Design review of a minibinder against dihydroneopterin aldolase

A tyrosine on a helix, lying beside a beta strand and not far from several lysines, marks this site on dihydroneopterin aldolase from Campylobacterales. The binder is a 90-residue miniprotein. All structures and binding changes described here are computed predictions, not measurements.

Target sequence: MKISIKKLTFKSIIGILDFEREKKQKVVVDLSFEYDFRNDEFINYAEVSKLIKTTMKNKKYYLLEDAIKDISSLLYEKYSIKNLKLKISKPDILKDCIVSLSL

Starting binder: GNEFEFEVELEYDDENGNIKKLRIRAKDANGKYPFEFEFEFNNEYNEEGEEEEEEEEELEERLFELLKSAFLLFIRLMRRRERRRRRRRG

Predicted structure:
């Protein structure tokens, strides 16, 4: 079974700059993963979206690298998934480009 | 095999953060899609910048529960149809 979540969008504290520590900014998350749909085990995609948003909002990461690493580890730990693709973007931080990190 | 490969795509609106589209497809062993279902969500009432964060989070939780219920119902229906097809062929 394949699940794709596109343009999951929320505001959170992320980054090292002084204004980033004081004001939430737009964060966009794209992910996909696969899992074996055996024994009627169901991965709730709404729960996945909530976990990502809650973790990002609570942890207030300084580095996208830490966010990517932590989120991917949480997903692999909580769910029996494979082939996780994860991208986290800060689309508003620069005028002329989007800052993002992918696994 | 006679197993379905399930594909779920959830797309958000990157301007307001609300659910925009949900697509659920089941691919059979022949590469055909005998089941495909798509919802598009209306964003006319989404004035998030003017509401408190607590109210926004409550709405998002209600939307997640609705999607969760719809997805679980869809998966149950797909399994029920697969069992009936197996019995008719067997």
């Amino acid at each position: 079974m394949k699940i794709s979540i596109k343009k999951l969008t929320f505001k959170s504290i992320i980054g090292i700059l002084d204004f980033e520590r004081e004001k939430k900014q737009k964060v966009v998350v794209d992910l996909s993963f696969e899992y074996d749909f055996r024994n009627d085990e169901f991965i709730n995609y709404a729960e996945v979206s909530k976990l990502i948003k809650t973790t990002m909002k609570n942890k207030k990461y300084y580095l996208l690298e830490d966010a990517i690493k932590d989120i991917s580890s949480l997903l692999y730990e909580k769910y029996s998934i494979k082939n996780l693709k994860l991208k986290i973007s800060k689309p508003d931080i620069l005028k002329d480009c989007i800052v993002s990190l992918s696994l | 095999g006679n197993e379905f490969e399930f594909e779920v795509e959830l797309e958000y609106d990157d301007e307001n953060g609300n659910i925009k589209k949900l697509r659920i497809r089941a691919k059979d062993a022949n590469g055909k899609y005998p089941f495909e279902f798509e919802f598009e969500f209306n964003n006319e009432y989404n004035e998030e910048g003017e509401e408190e964060e607590e109210e926004e989070e409550e709405l998002e939780e209600r939307l997640f529960e609705l999607l969760k219920s719809a997805f679980l119902l869809f998966i149950r229906l797909m399994r029920r149809r697969e069992r009936r097809r197996r019995r008719r062929r067997g």

The binder's first strand pairs backbone to backbone with target K2, S4 and K6, while binder V8, L10 and L67 gather around the tyrosine, target Y45. The binder's helix also reaches target M1, F37 and F42. Each trial mutates the reference, meaning the best design so far, and is judged against it.

Due to L to A at position 10, E to R at position 57 and F to V at position 64, the predicted interaction is undermined. In the reference, binder L10 rests against target Y45 and binder F64 against target A46, while binder E57 has no lasting partner. The variant cannot be placed reliably, so lost hydrophobic bulk is only a plausible cause.

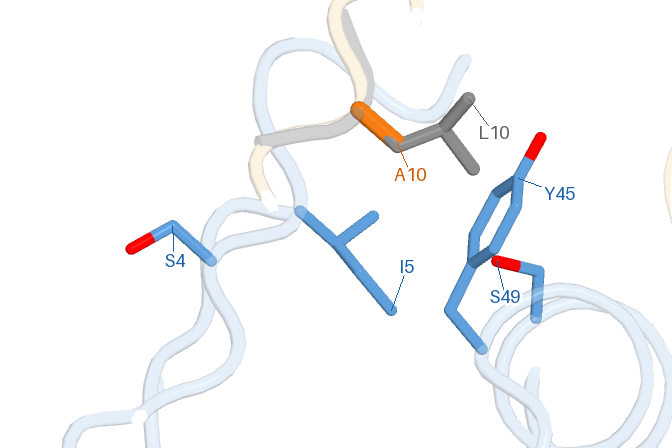
L to A at position 10, with the old side chain gray, the new one orange and target S4, I5, Y45 and S49 blue. Dashes in these pictures mark polar contacts in a single prediction; only those that persist from model to model count as bonds in the text.

The next trial pairs G to L at position 17 with F to V at position 64, and the computed consequence for complex formation is a loss. Binder G17, in a loop, only grazes target T9, and again no dependable pose emerges. Both trials so far shrink helix residue F64, which casts suspicion on that mutation without isolating it.

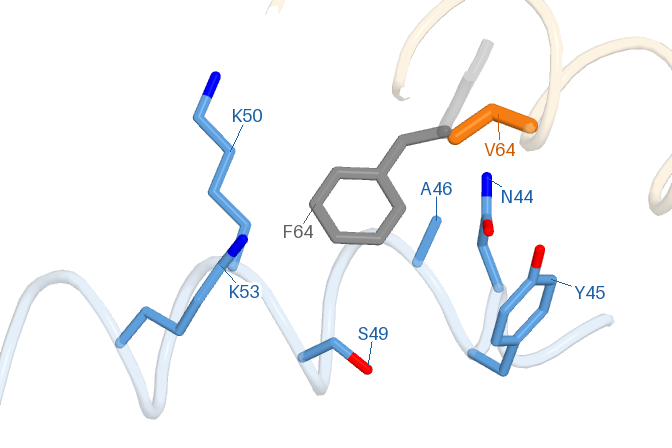
F to V at position 64, near target N44, Y45 and A46.

With L to Q at position 67 and F to I at position 71, the binder's modelled hold on the target is tighter. Both helix positions keep their partners: target Y45 for position 67, target M1 and F42 for position 71. Binder F64 gains target I43, and binder L72 meets target D40 as the salt bridge from binder R79 disappears. The helix may be settling into a better fit. Both mutations carry forward.

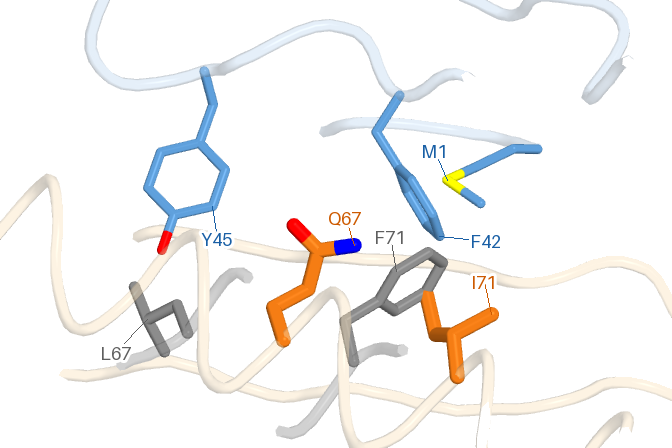
L to Q at position 67 and F to I at position 71, with target M1, F42 and Y45 and the old binder laid onto the new pose.

Introduced into the reference, Y to D at position 12 and F to E at position 64 produce a large loss in predicted binding. Binder Y12, on the first strand, lies against target I5, K7 and L8, and binder F64 now spans target F42 through Y45. The variant has no trustworthy pose, but putting charges where two rings were packed is probably costly.

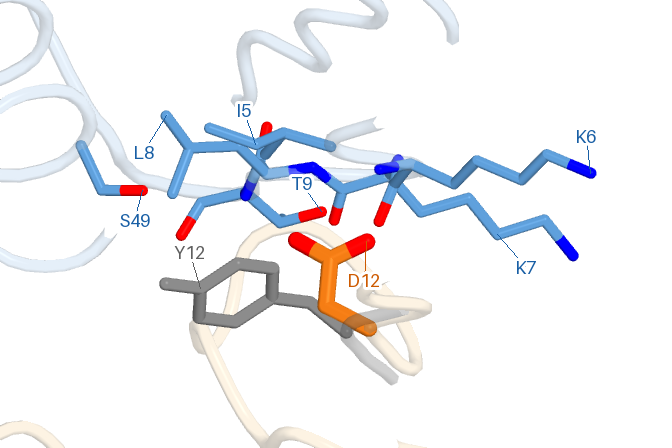
Y to D at position 12, laid onto the earlier pose beside target I5, K7, L8 and S49.

Assessed with Y to F at position 12 and E to V at position 60, the binder is predicted to outperform the reference. Binder F12 gives up the hydrogen bond to target S49 but retains the packing and backbone pairing, so the hydroxyl appears dispensable. On the helix, V60 sits against target Y45 and A46, which the glutamate only brushed, and a nonpolar group plausibly suits them better. Binder E53 and E57 also gain salt bridges to target K53, and binder E61 reaches target A46, though binder Q67 eases off target Y45. Both mutations are kept.

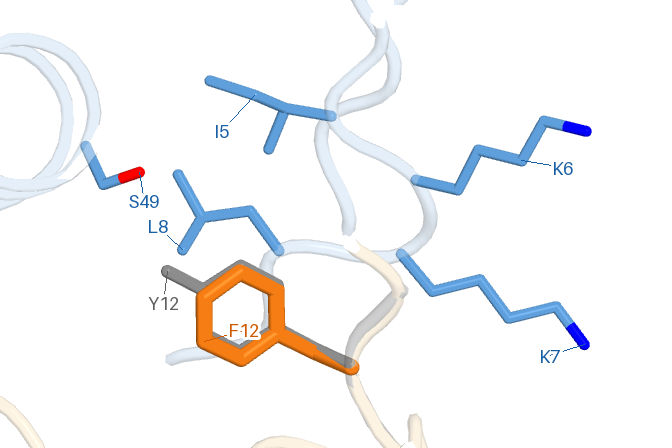
Y to F at position 12, with target I5, K7, L8 and S49.

Due to E to S at position 11, E to Y at position 15 and L to V at position 72, the modelled interaction is weakened. Binder S11 hardly reaches target K6, against which the glutamate lay, and binder E9 loses its salt bridge to that lysine. The shorter V72 lets go of target D40 and F42, while loop position 15 stays marginal. Either set of lost contacts could be responsible.

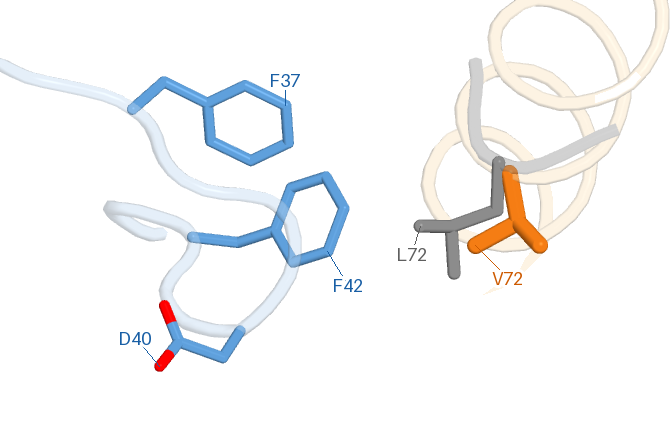
L to V at position 72, near target F37, D40 and F42.

For E to W at position 57 with L to A at position 72, the predicted consequence is a loss in complex formation. Binder W57 spreads over target A46, S49, K50 and K53 but forfeits the salt bridge to K53, and binder A72 no longer reaches target D40 or F42. The tryptophan's broader contact apparently does not repay what the pair removes.

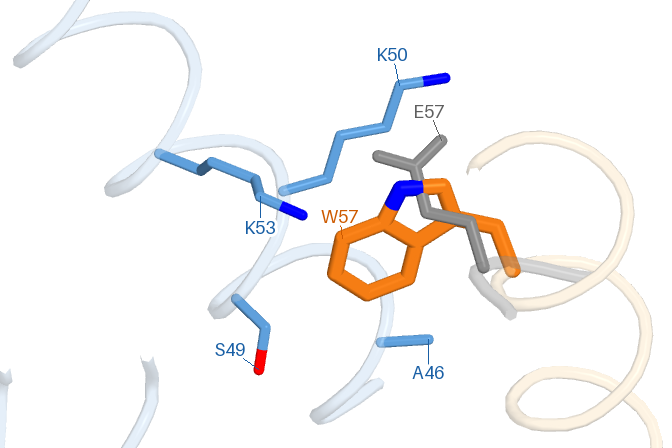
E to W at position 57, with target A46, S49, K50 and K53.

After E to A at position 7 and E to V at position 61, the computed hold is much looser. Strand position 7 only skims target K2 either way. Binder E61 hydrogen-bonds to target N44 and touches A46, whereas valine does neither, and binder E53 loses its salt bridges to target K53 and K57. These helix losses offer an explanation, but position 7 cannot be cleared.

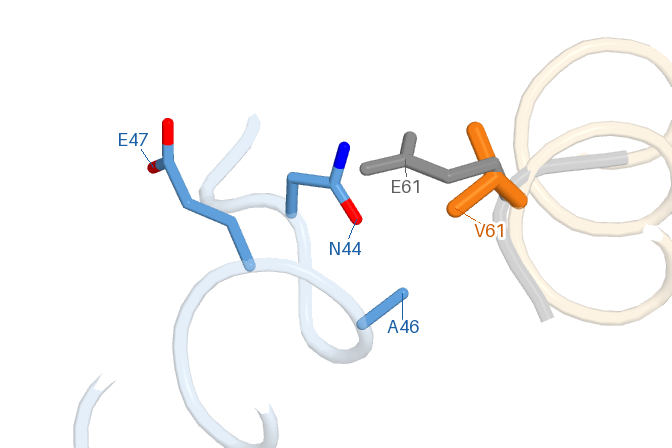
E to V at position 61, near target N44, A46 and E47.

Placed in the reference, F to L at position 12 and L to Y at position 22 produce a steep drop in expected binding. No reliable pose remains to inspect. Leucine may cover target I5, K7 and L8 less well than a ring does, or the tyrosine on the binder's second strand may crowd target Y45, which L22 just touches.

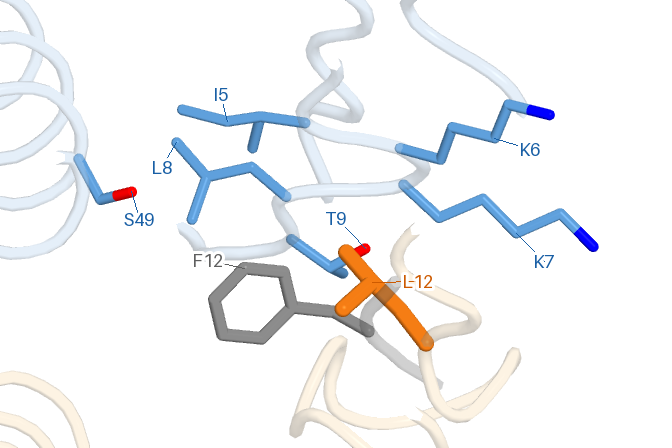
F to L at position 12, laid onto the earlier pose beside target I5, K7 and L8.

Tested with F to Q at position 12 and E to Y at position 57, the binder falls far short of the reference in predicted binding. The pair removes both the ring against target I5, K7 and L8 and a charge paired with target K53. The variant's placement is too uncertain to say what the new side chains do.

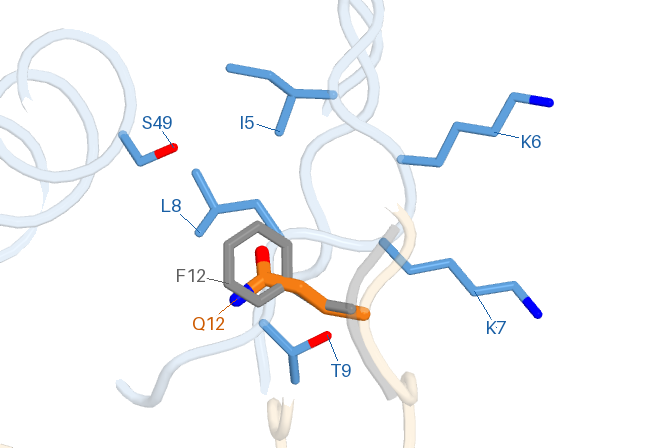
F to Q at position 12, with target I5, K7 and L8.

Due to F to K at position 12 and E to M at position 61, the predicted interaction is severely undermined. Lysine would bring positive charge close to target K6 and K7, and methionine is a poor substitute in the hydrogen bond to target N44. Both are inferences, since the variant finds no convincing pose.

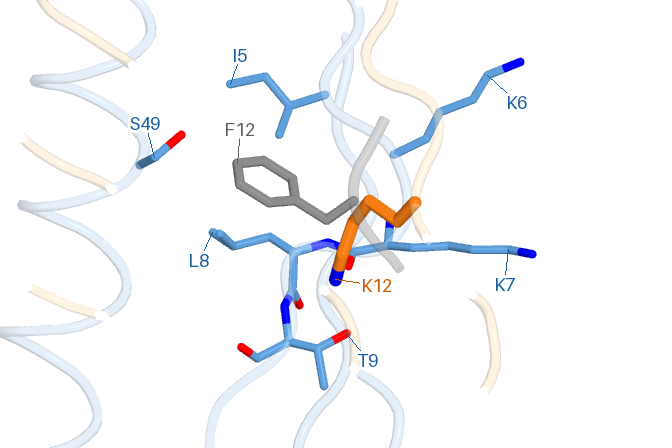
F to K at position 12, laid onto the earlier pose beside target I5, K6, K7 and L8.

Combining D to E at position 14, F to V at position 41 and Q to T at position 67 brings a computed gain in complex formation. In the binder's loop, the longer E14 turns a simple contact with target K7 into a salt bridge, reaches target V28 and keeps the backbone hydrogen bond to target K26. Binder T67 lies against target Y45 and hydrogen-bonds to it, where glutamine had only grazed it. Position 41, on the third strand, has no stable target contact before or after. Binder L22 also closes on target Y45, and binder I71 on target F37. All three mutations carry forward and share the credit.

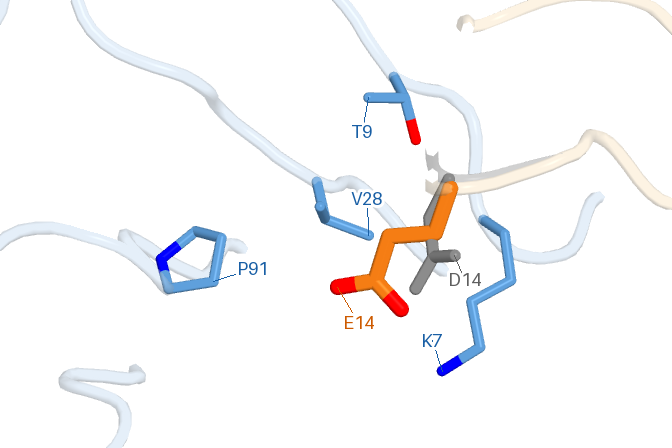
D to E at position 14, with target K7, T9, V28 and P91.

With E to D at position 11 and T to Q at position 67, the modelled hold is looser. Binder D11 still meets target K6, but target Y45 loses both the hydrogen bond from position 67 and its contact with binder L22. This suggests that the compact threonine fits the tyrosine better, although the shorter acid at position 11 may contribute.

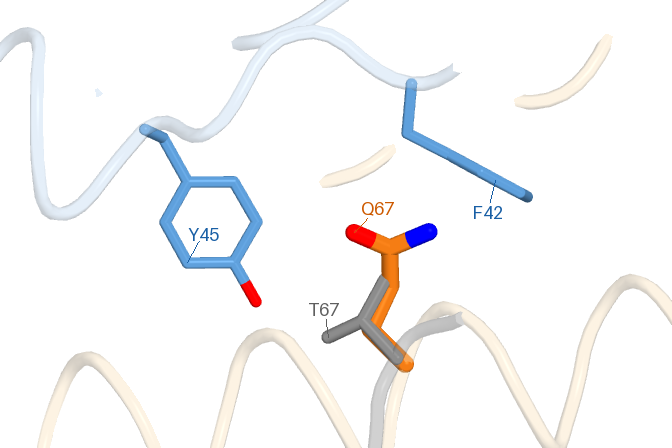
T to Q at position 67, with target F42 and Y45.

Introduced into the reference, E to K at position 15 and V to I at position 60 produce no net change in predicted binding. Binder I60 covers target Y45 and A46 as valine does, and position 15 still scarcely touches target K26. Binder E57 switches its salt bridge from target K53 to K50. There seems to be room for the extra carbon, but the reference stands.

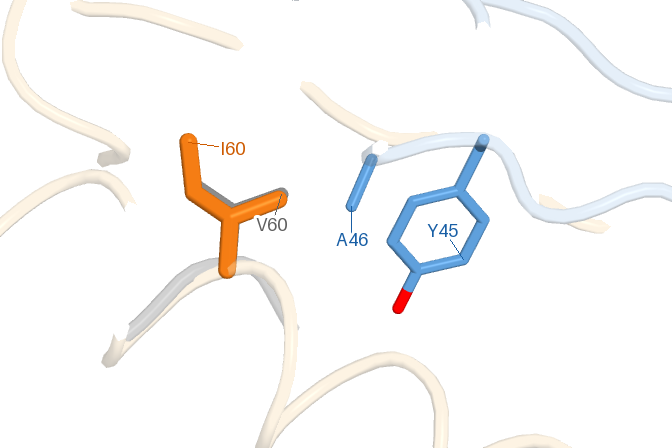
V to I at position 60, with target Y45 and A46.

Assessed with E to I at position 9 and E to D at position 48, the binder is expected to perform like the reference, which is retained. Binder I9 stays against target S4 and K6 without the salt bridge to K6, and loop position 48 loses a faint touch on target K11. The bridge may be dispensable, or offset by a new one between binder E57 and target K50.

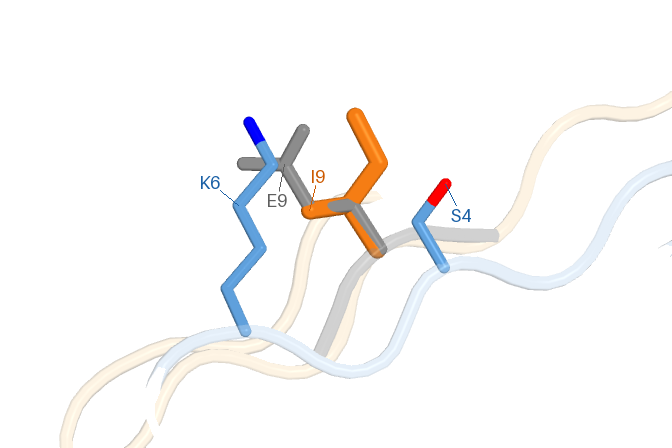
E to I at position 9, with target S4 and K6.

Due to E to A at position 7 and F to L at position 64, the computed interaction is greatly weakened. Binder L64 keeps target N44 and Y45 but misses F42 and I43, and binder L22 comes away from target Y45. Binder E57 again trades target K53 for K50. The ring's reach probably matters. However, both trials with alanine at position 7 fare very badly, and its slight contact with target K2 would not explain a contribution.

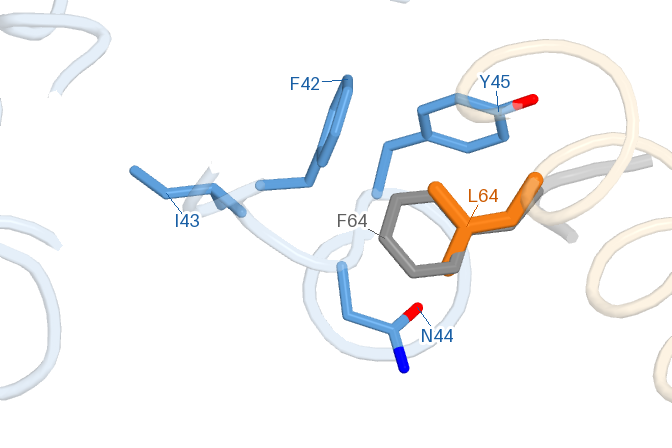
F to L at position 64, with target F42, I43, N44 and Y45.

Together, E to K at position 15 and R to Y at position 85 make no appreciable difference to predicted complex formation. Binder position 15 remains at the fringe of target K26, and helix position 85 has no stable target contact in either form. Neither mutation is kept.

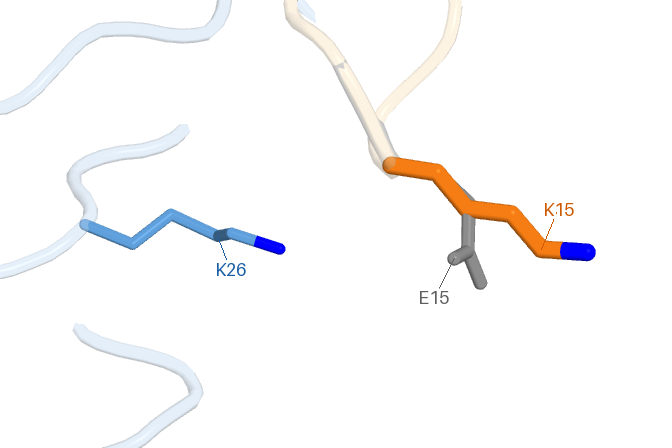
E to K at position 15, near target K26.

The best design overall carries F12, E14, V41, V60, T67 and I71. It is predicted to bind far better than the starting binder, and its interface is modelled with confidence.

Final binder: GNEFEFEVELEFDEENGNIKKLRIRAKDANGKYPFEFEFEVNNEYNEEGEEEEEEEEELVERLFELTKSAILLFIRLMRRRERRRRRRRG

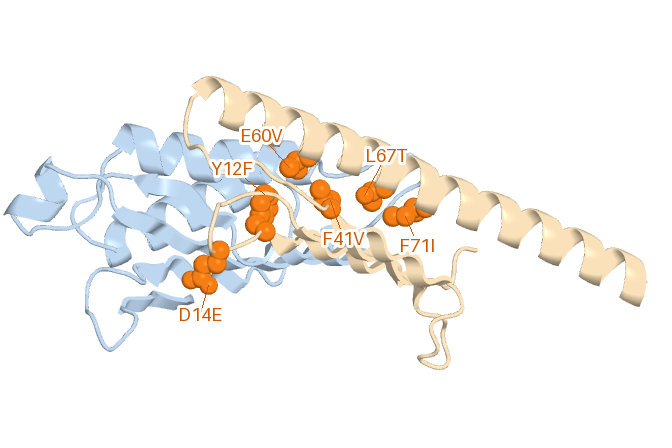
The whole final complex, with the target pale blue, the binder pale orange and side chains that differ from the start as orange spheres.

The predictions favor a binder that pairs a strand with target K2, S4 and K6 and surrounds target Y45. Here binder V8, L10 and L22 supply nonpolar contact with that tyrosine, joined by valine or isoleucine at position 60 and a small hydrogen-bonding threonine at position 67. They also favor an aromatic ring at binder position 12, against target I5, K7 and L8, and phenylalanine at position 64, across target F42 through Y45. Aliphatic side chains at binder positions 71, 72 and 75 cover the patch formed by target M1, F37 and F42.

Around this core, the favored designs use glutamates: binder E14 for target K7, binder E53 and E57 for the lysines of the target's helix, and binder E61 for target N44. Binder positions 9, 15, 48 and 85 appear to tolerate the substitutions tried. The predictions argue against removing the rings at positions 12 and 64, shortening L72, or exchanging E57 or E61 for hydrophobic residues, and they leave alanine at position 7 suspect. Because every trial combines mutations, each of these single-position preferences remains an inference.